Substitutions in a nanobody against a helix-turn-helix domain protein

The target is a helix-turn-helix domain protein from Planctomycetia: MQNQARSNVLLVNAREAATMLAVSPRKLWAMTFEETPSLPYVRCGRLVRYSPNDLRRWIDVQRKGGDNDE

The starting binder is this nanobody, numbered sequentially along its chain: EVQLLESGGGLVQAGDSLRLSCAASGRTDDVFAMGWFRQAPGKEREFVAAIDLFGGSTYYADSVKGRFTISRDNAKNTVYLQMNSLKPEDTAIYYCAAQDADDFVVSLEPDEYDYWGQGTQVTVSS

Every structure and binding outcome here is computed, and none has been measured.

Problem. Would the Asp30Phe/Phe54Gln variant be predicted to bind less well than the starting design?

Solution. Yes, far less well. In the starting binder, Asp30 of CDR1 forms a salt bridge with target Arg15, and Phe54 of CDR2 rests against target Pro25, Arg26 and Trp29. The variant gives up both the charge and that ring, and cannot be placed reliably on the target. The starting design remains the current lead.

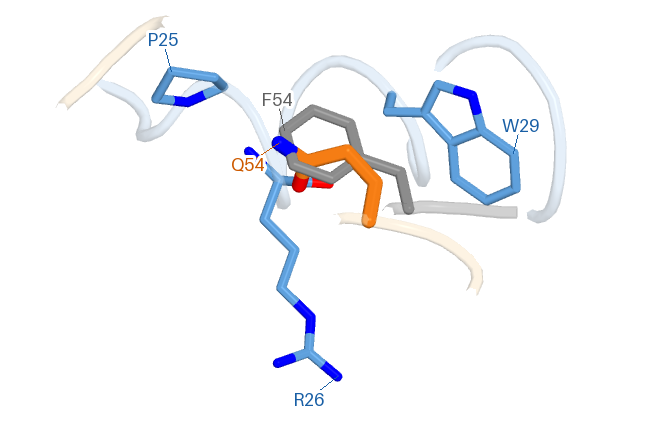
Phe54Gln beside target Pro25, Arg26 and Trp29, with the old side chain gray, the new one orange and target residues blue. Only one of the repeated predictions is pictured each time, with dashes for its possible hydrogen bonds; some don't hold up in repeat predictions, and the text doesn't count them.

Problem. True or false: Asp30Glu/Phe54Leu is expected to bind less tightly than the current lead.

Solution. True, much less tightly, again with no dependable model of the complex. Glutamate preserves the charge that pairs with target Arg15, and leucine is still hydrophobic. Perhaps the target's Pro25 and Trp29 need a flat ring against them, though the longer acid could also be responsible.

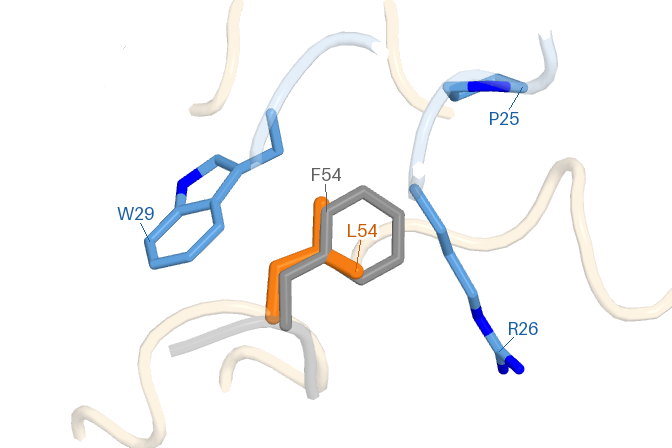
Phe54Leu with target Pro25, Arg26 and Trp29.

Problem. Might you tell me whether Phe54Trp/Asp100Ser makes this a weaker binder in the prediction?

Solution. Yes, a weaker one. Tryptophan covers the same target residues as Phe54, but serine at CDR3 position 100 loses the salt bridge to target Arg15 and only grazes it. Binder Phe104 gains target Phe33, while binder Ala101 leaves target Pro25 and binder Asp103 loses its backbone hydrogen bond to target Val48. Either substitution could have unsettled CDR3.

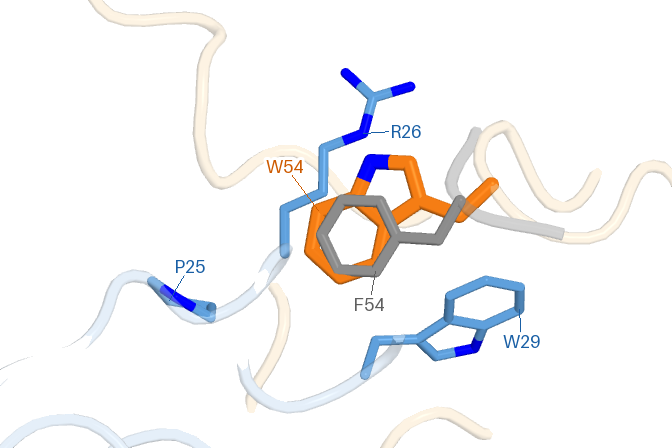
Phe54Trp with target Pro25, Arg26 and Trp29.

Problem. How does Asp52Arg/Phe54Tyr alter the modelled recognition of the target?

Solution. Recognition improves, and this variant becomes the current lead. In CDR2, Asp52 had no lasting contact, whereas arginine lies against target Trp29, plausibly favored by the attraction between a cation and an aromatic ring. Tyr54 keeps the old ring's contacts and adds a hydrogen bond to the backbone of target Arg26. In CDR1, Asp30 now meets target Pro25 and Phe32 meets target Trp29. The credit cannot be divided between the substitutions.

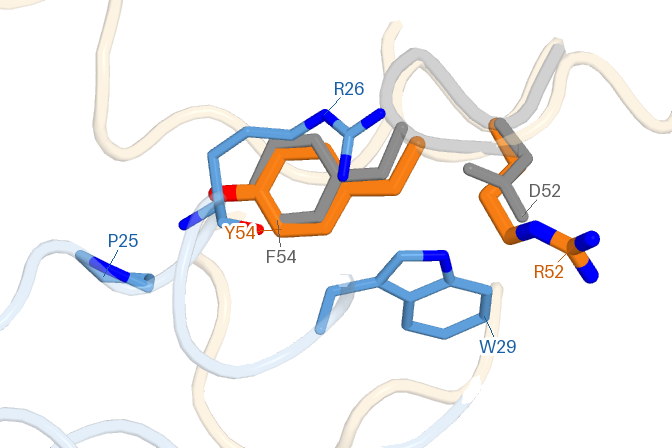
Phe54Tyr and Asp52Arg with target Pro25, Arg26 and Trp29.

Problem. Explain what Asp102Tyr/Val106Asp does to predicted binding.

Solution. It impairs binding severely, leaving no trustworthy binding position. In the lead's CDR3, Asp102 bonds backbone to backbone with target Ala14 and forms a salt bridge with target Arg15, while Val106 just brushes target Arg46. Tyrosine cannot supply that salt bridge, and a new acid near Arg46 evidently does not rescue the variant.

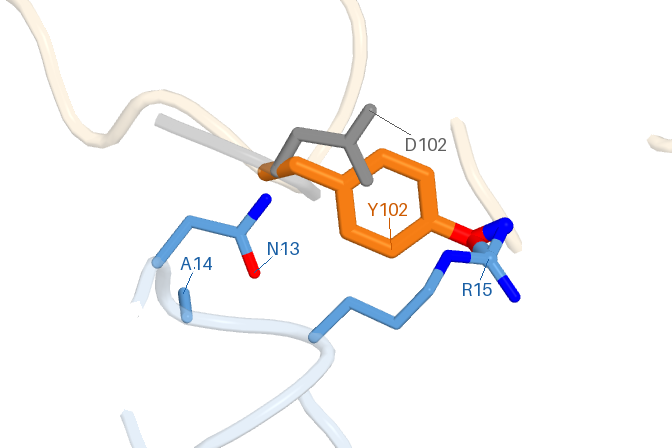
Asp102Tyr with target Asn13, Ala14 and Arg15.

Problem. Would Arg52Ile/Asp102Ile be expected to bind less well than the current lead?

Solution. Yes, less well. Binder Ile52 scarcely reaches target Trp29, against which the arginine rested. Binder Ile102 keeps the backbone bond to target Ala14, adds another to target Arg15 and leans on that residue, but has no salt bridge. The new contacts seem too little to replace what the two charged side chains provided.

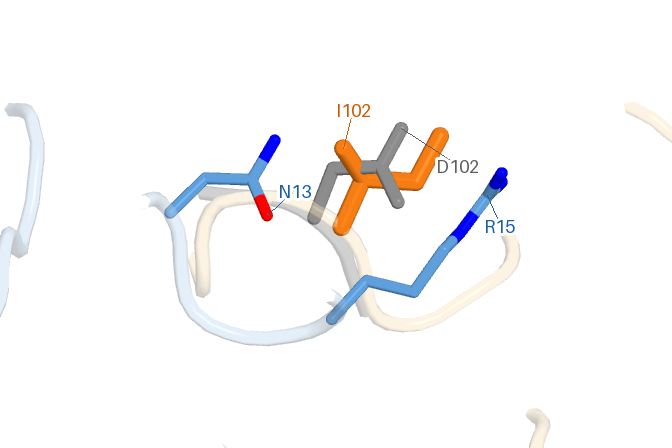
Asp102Ile with target Asn13 and Arg15.

Problem. True or false: Asp30Lys/Phe104Trp binds less tightly than the current lead in the model.

Solution. True, by a wide margin. Phe104 of CDR3 nestles among target Ala14, Leu28, Trp29, Val48 and Tyr50. Tryptophan also reaches target Pro25 and Phe33 and hydrogen bonds to Tyr50, yet binder Asp103 loses its backbone bond to target Val48. The larger ring may push the loop out of place. Meanwhile, binder Lys30 hardly meets Pro25 and brings positive charge toward an arginine-rich surface.

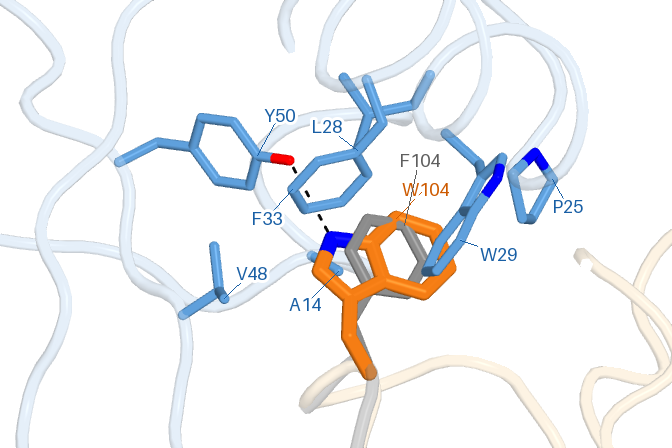
Phe104Trp with target Ala14, Pro25, Leu28, Trp29, Phe33, Val48 and Tyr50.

Problem. I wonder whether Asp30Phe/Phe104Met makes this a weaker predicted binder.

Solution. It does. Binder Phe30 keeps target Pro25 and adds Arg15, and binder Asp102 picks up target Asn13. Binder Met104 retains most of the hydrophobic pocket, gaining target Pro25 but losing Tyr50. A flexible chain may fill this space less well than a rigid ring, although the missing acid at position 30 could matter too.

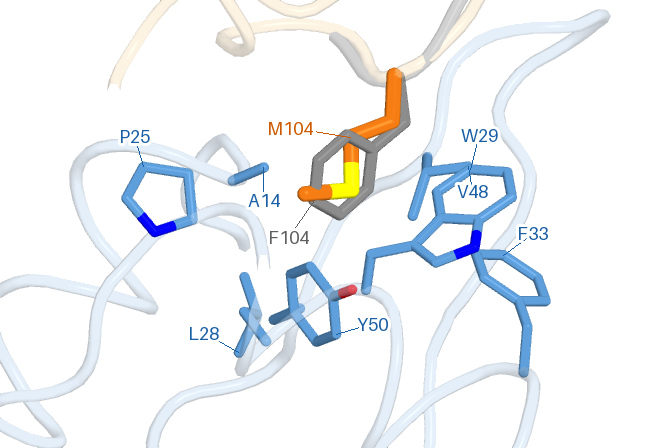
Phe104Met with target Ala14, Pro25, Leu28, Trp29, Phe33, Val48 and Tyr50.

Problem. How does Phe32Met/Arg52Gly alter recognition of the target in the model?

Solution. Recognition worsens. Binder Phe32 and Arg52 both lie against target Trp29, and neither replacement holds any steady contact. The hydrogen bonds from binder Tyr54 to target Arg26 and from binder Asp103 to target Val48 also disappear, suggesting that support around Trp29 steadies the wider interface.

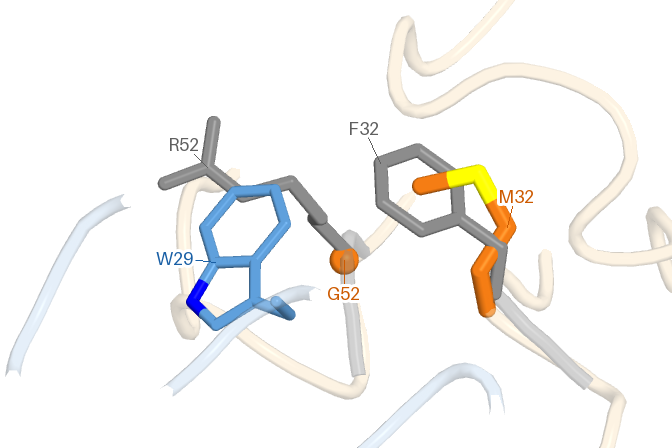
Phe32Met and Arg52Gly with target Trp29.

Problem. Explain the predicted effect of Arg52Lys/Phe104Leu on binding.

Solution. It greatly impairs binding, and no convincing complex emerges. Both substitutions look conservative, keeping a positive charge and a hydrophobic side chain. Each, however, removes a flat group that touches target Trp29, and leucine offers less bulk to the pocket around it. Shape may count for as much as chemical class here.

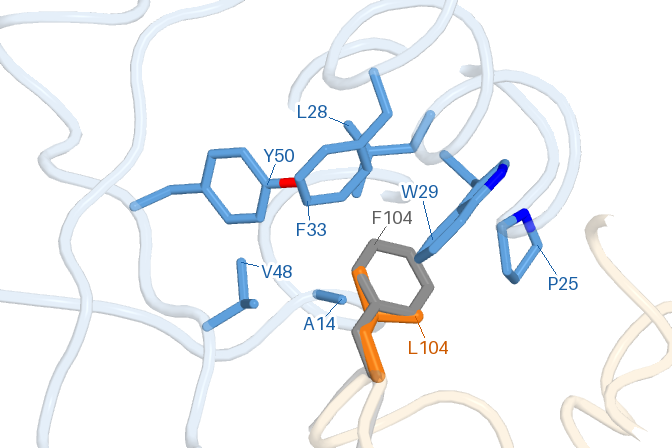
Phe104Leu with target Ala14, Pro25, Leu28, Trp29, Phe33, Val48 and Tyr50.

Problem. Would Asp100Trp/Val105Lys be predicted to bind less well than the current lead?

Solution. Yes, less well. Binder Asp100 only skims target Arg15 in this lead, and tryptophan makes fuller contact with it. Further along CDR3, Val105 touches target Arg46 and Leu47, whereas lysine keeps only Arg46. Placing like charges together is a plausible cost, but the tryptophan's share is unknown.

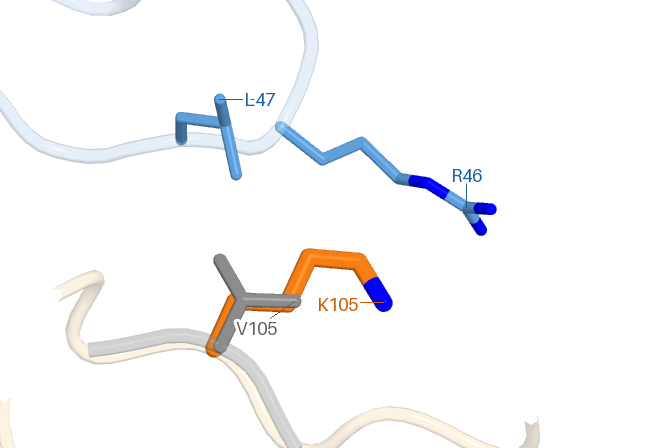
Val105Lys with target Arg46 and Leu47.

Problem. True or false: Phe32Glu/Phe104Arg is expected to bind less tightly than the current lead.

Solution. True, far less tightly, and its position on the target is uncertain. Both of these binder phenylalanines contact target Trp29, and both give way to charged residues. Burying arginine beside target Leu28 and Val48 would probably be costly, since the charge would shed its water without gaining a partner.

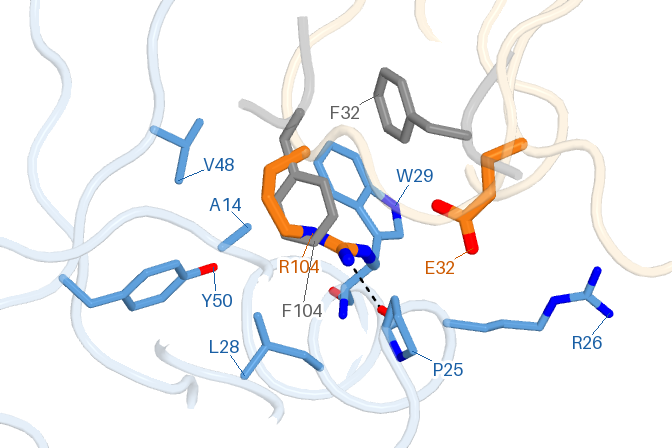
Phe104Arg and Phe32Glu with target Ala14, Pro25, Arg26, Leu28, Trp29, Val48 and Tyr50.

Problem. Could you tell me whether Asp102Tyr/Phe104Trp weakens the modelled binding?

Solution. Yes, considerably. Binder Tyr102 rests on target Arg15 but loses both the salt bridge and the backbone bond to target Ala14. Binder Trp104 again spreads to target Pro25 and Phe33 and bonds to Tyr50, and again binder Asp103 loses its backbone bond to target Val48. That repetition strengthens the suspicion that tryptophan is too large here.

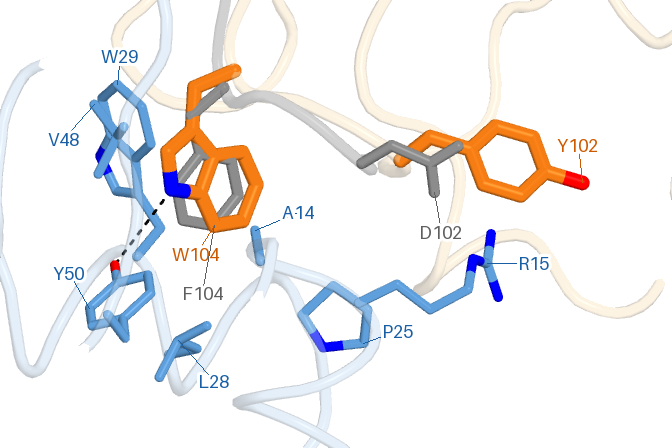
Phe104Trp and Asp102Tyr with target Ala14, Arg15, Pro25, Leu28, Trp29, Val48 and Tyr50.

Problem. How does Asp29Asn/Phe32Met alter predicted recognition of the target?

Solution. Recognition worsens sharply. CDR1 position 29 makes no lasting contact with either side chain, and Met32 again fails to hold target Trp29. Binder Phe104 gains target Phe33 as the Asp103 backbone bond to target Val48 goes. Losing the ring at 32 is the visible suspect, but the contacts do not explain why this fares worse than Phe32Met/Arg52Gly.

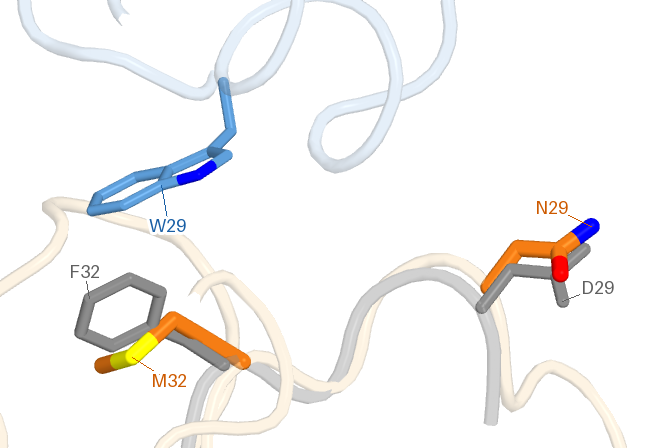
Phe32Met and Asp29Asn with target Trp29.

Problem. Explain what Phe32Ile/Arg52Lys is expected to do to binding.

Solution. It impairs binding heavily. Binder Lys52 still lies against target Trp29, but binder Ile32 does not. Binder Asp30 also leaves target Pro25, and the Asp103 backbone bond to target Val48 is lost. A branched aliphatic side chain seems a poor stand-in for the ring, though lysine may contribute to the decline.

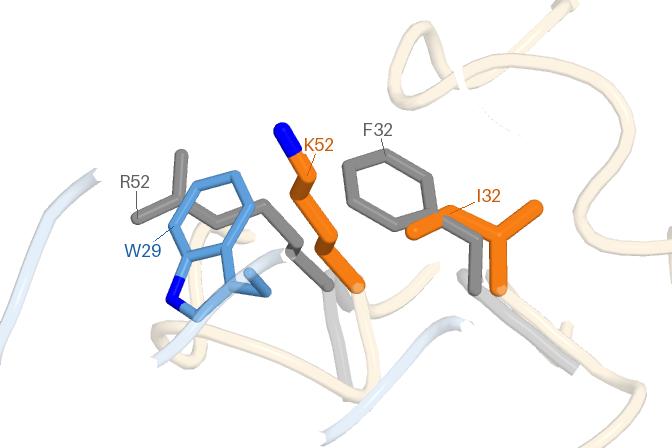
Arg52Lys and Phe32Ile with target Trp29.

Problem. Would Asp29Ser/Gln99Glu be predicted to bind less well than the current lead?

Solution. No, it would bind better, and it becomes the current lead. Neither position 29 in CDR1 nor position 99 in CDR3 has a steady target contact before or after, so contacts do not explain the gain. Moving a negative charge between the loops might influence their shapes, but that is conjecture.

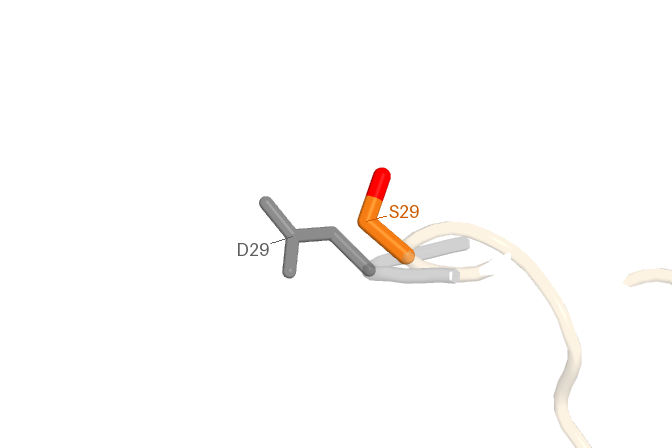
Asp29Ser, with no target residue near enough to be drawn.

Problem. True or false: Asp30Glu/Phe32Leu binds less tightly than the current lead in the prediction.

Solution. True, much less tightly. Binder Asp30 now only brushes target Pro25, and glutamate merely adds a faint touch on Arg15. Binder Leu32 lets go of target Trp29. In CDR3, Asp102 gains a backbone bond to target Arg15 and Phe104 trades target Tyr50 for Phe33, while Asp103 loses both target Leu47 and its bond to Val48. Once more, removing the ring at 32 accompanies a disturbed CDR3.

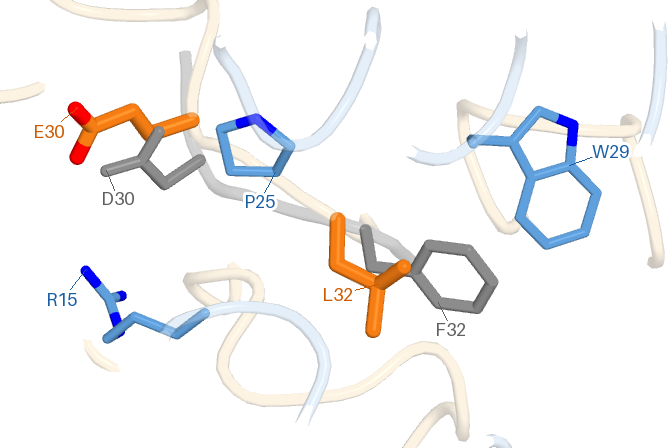
Asp30Glu and Phe32Leu with target Arg15, Pro25 and Trp29.

Problem. I was wondering whether Tyr54Phe/Asp100Leu makes this a weaker predicted binder.

Solution. Not weaker but stronger, and it becomes the current lead. Binder Phe54 gives up the hydrogen bond to target Arg26 while still covering Pro25, Arg26 and Trp29. Binder Leu100 settles against target Arg15, which the aspartate hardly reached. Binder Ala101 gains a backbone bond to Arg15 and Asp102 meets target Asn13, although Val105 leaves target Leu47. Leucine may suit the arginine's hydrocarbon stem, but neither substitution is tested alone.

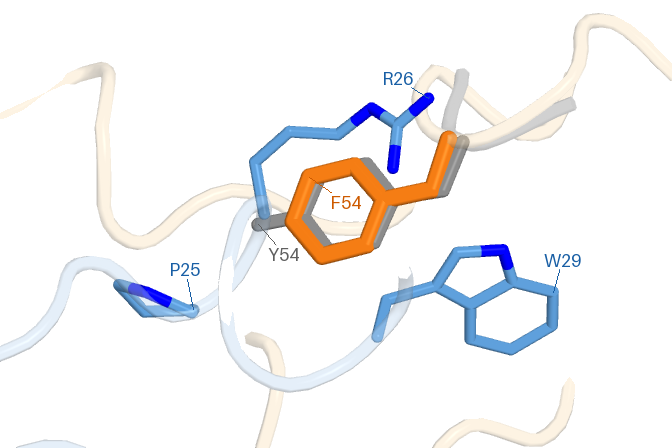
Tyr54Phe with target Pro25, Arg26 and Trp29.

This lead is the best design overall, with a confidently modelled interface and far better predicted binding than the start. It carries Asp29Ser/Asp52Arg/Gln99Glu/Asp100Leu, with position 54 back to phenylalanine: EVQLLESGGGLVQAGDSLRLSCAASGRTSDVFAMGWFRQAPGKEREFVAAIRLFGGSTYYADSVKGRFTISRDNAKNTVYLQMNSLKPEDTAIYYCAAELADDFVVSLEPDEYDYWGQGTQVTVSS

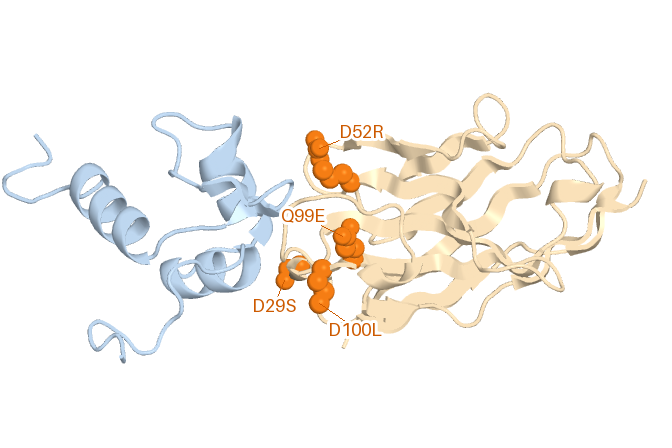
The final complex, with the target pale blue, the binder pale orange and the side chains that differ from the start as orange spheres.

What does this target want from a binder? The predictions favor surrounding its helical Trp29 with flat side chains: Phe32, Arg52, phenylalanine or tyrosine at 54, and Phe104, which also fills the pocket lined by target Ala14, Leu28, Val48 and Tyr50. At target Arg15 they favor a salt bridge from binder Asp102, with Leu100 and Asp30 alongside and backbone bonds from positions 101 and 102 to target Arg15 and Ala14. Along the target's strand, binder Asp103 pairs with Arg49 and bonds to the backbone of Val48, and every variant seen to lose that bond fares worse.

The predictions disfavor variants that put non-aromatic residues at 32 or 54, anything but phenylalanine at 104, uncharged residues at 102, or lysine at 30 or 105 near the target's arginines. Because the substitutions come in pairs, each preference is an inference. Extra contacts alone are a poor guide, and the favored designs add them while keeping the aromatic packing and backbone pairing intact.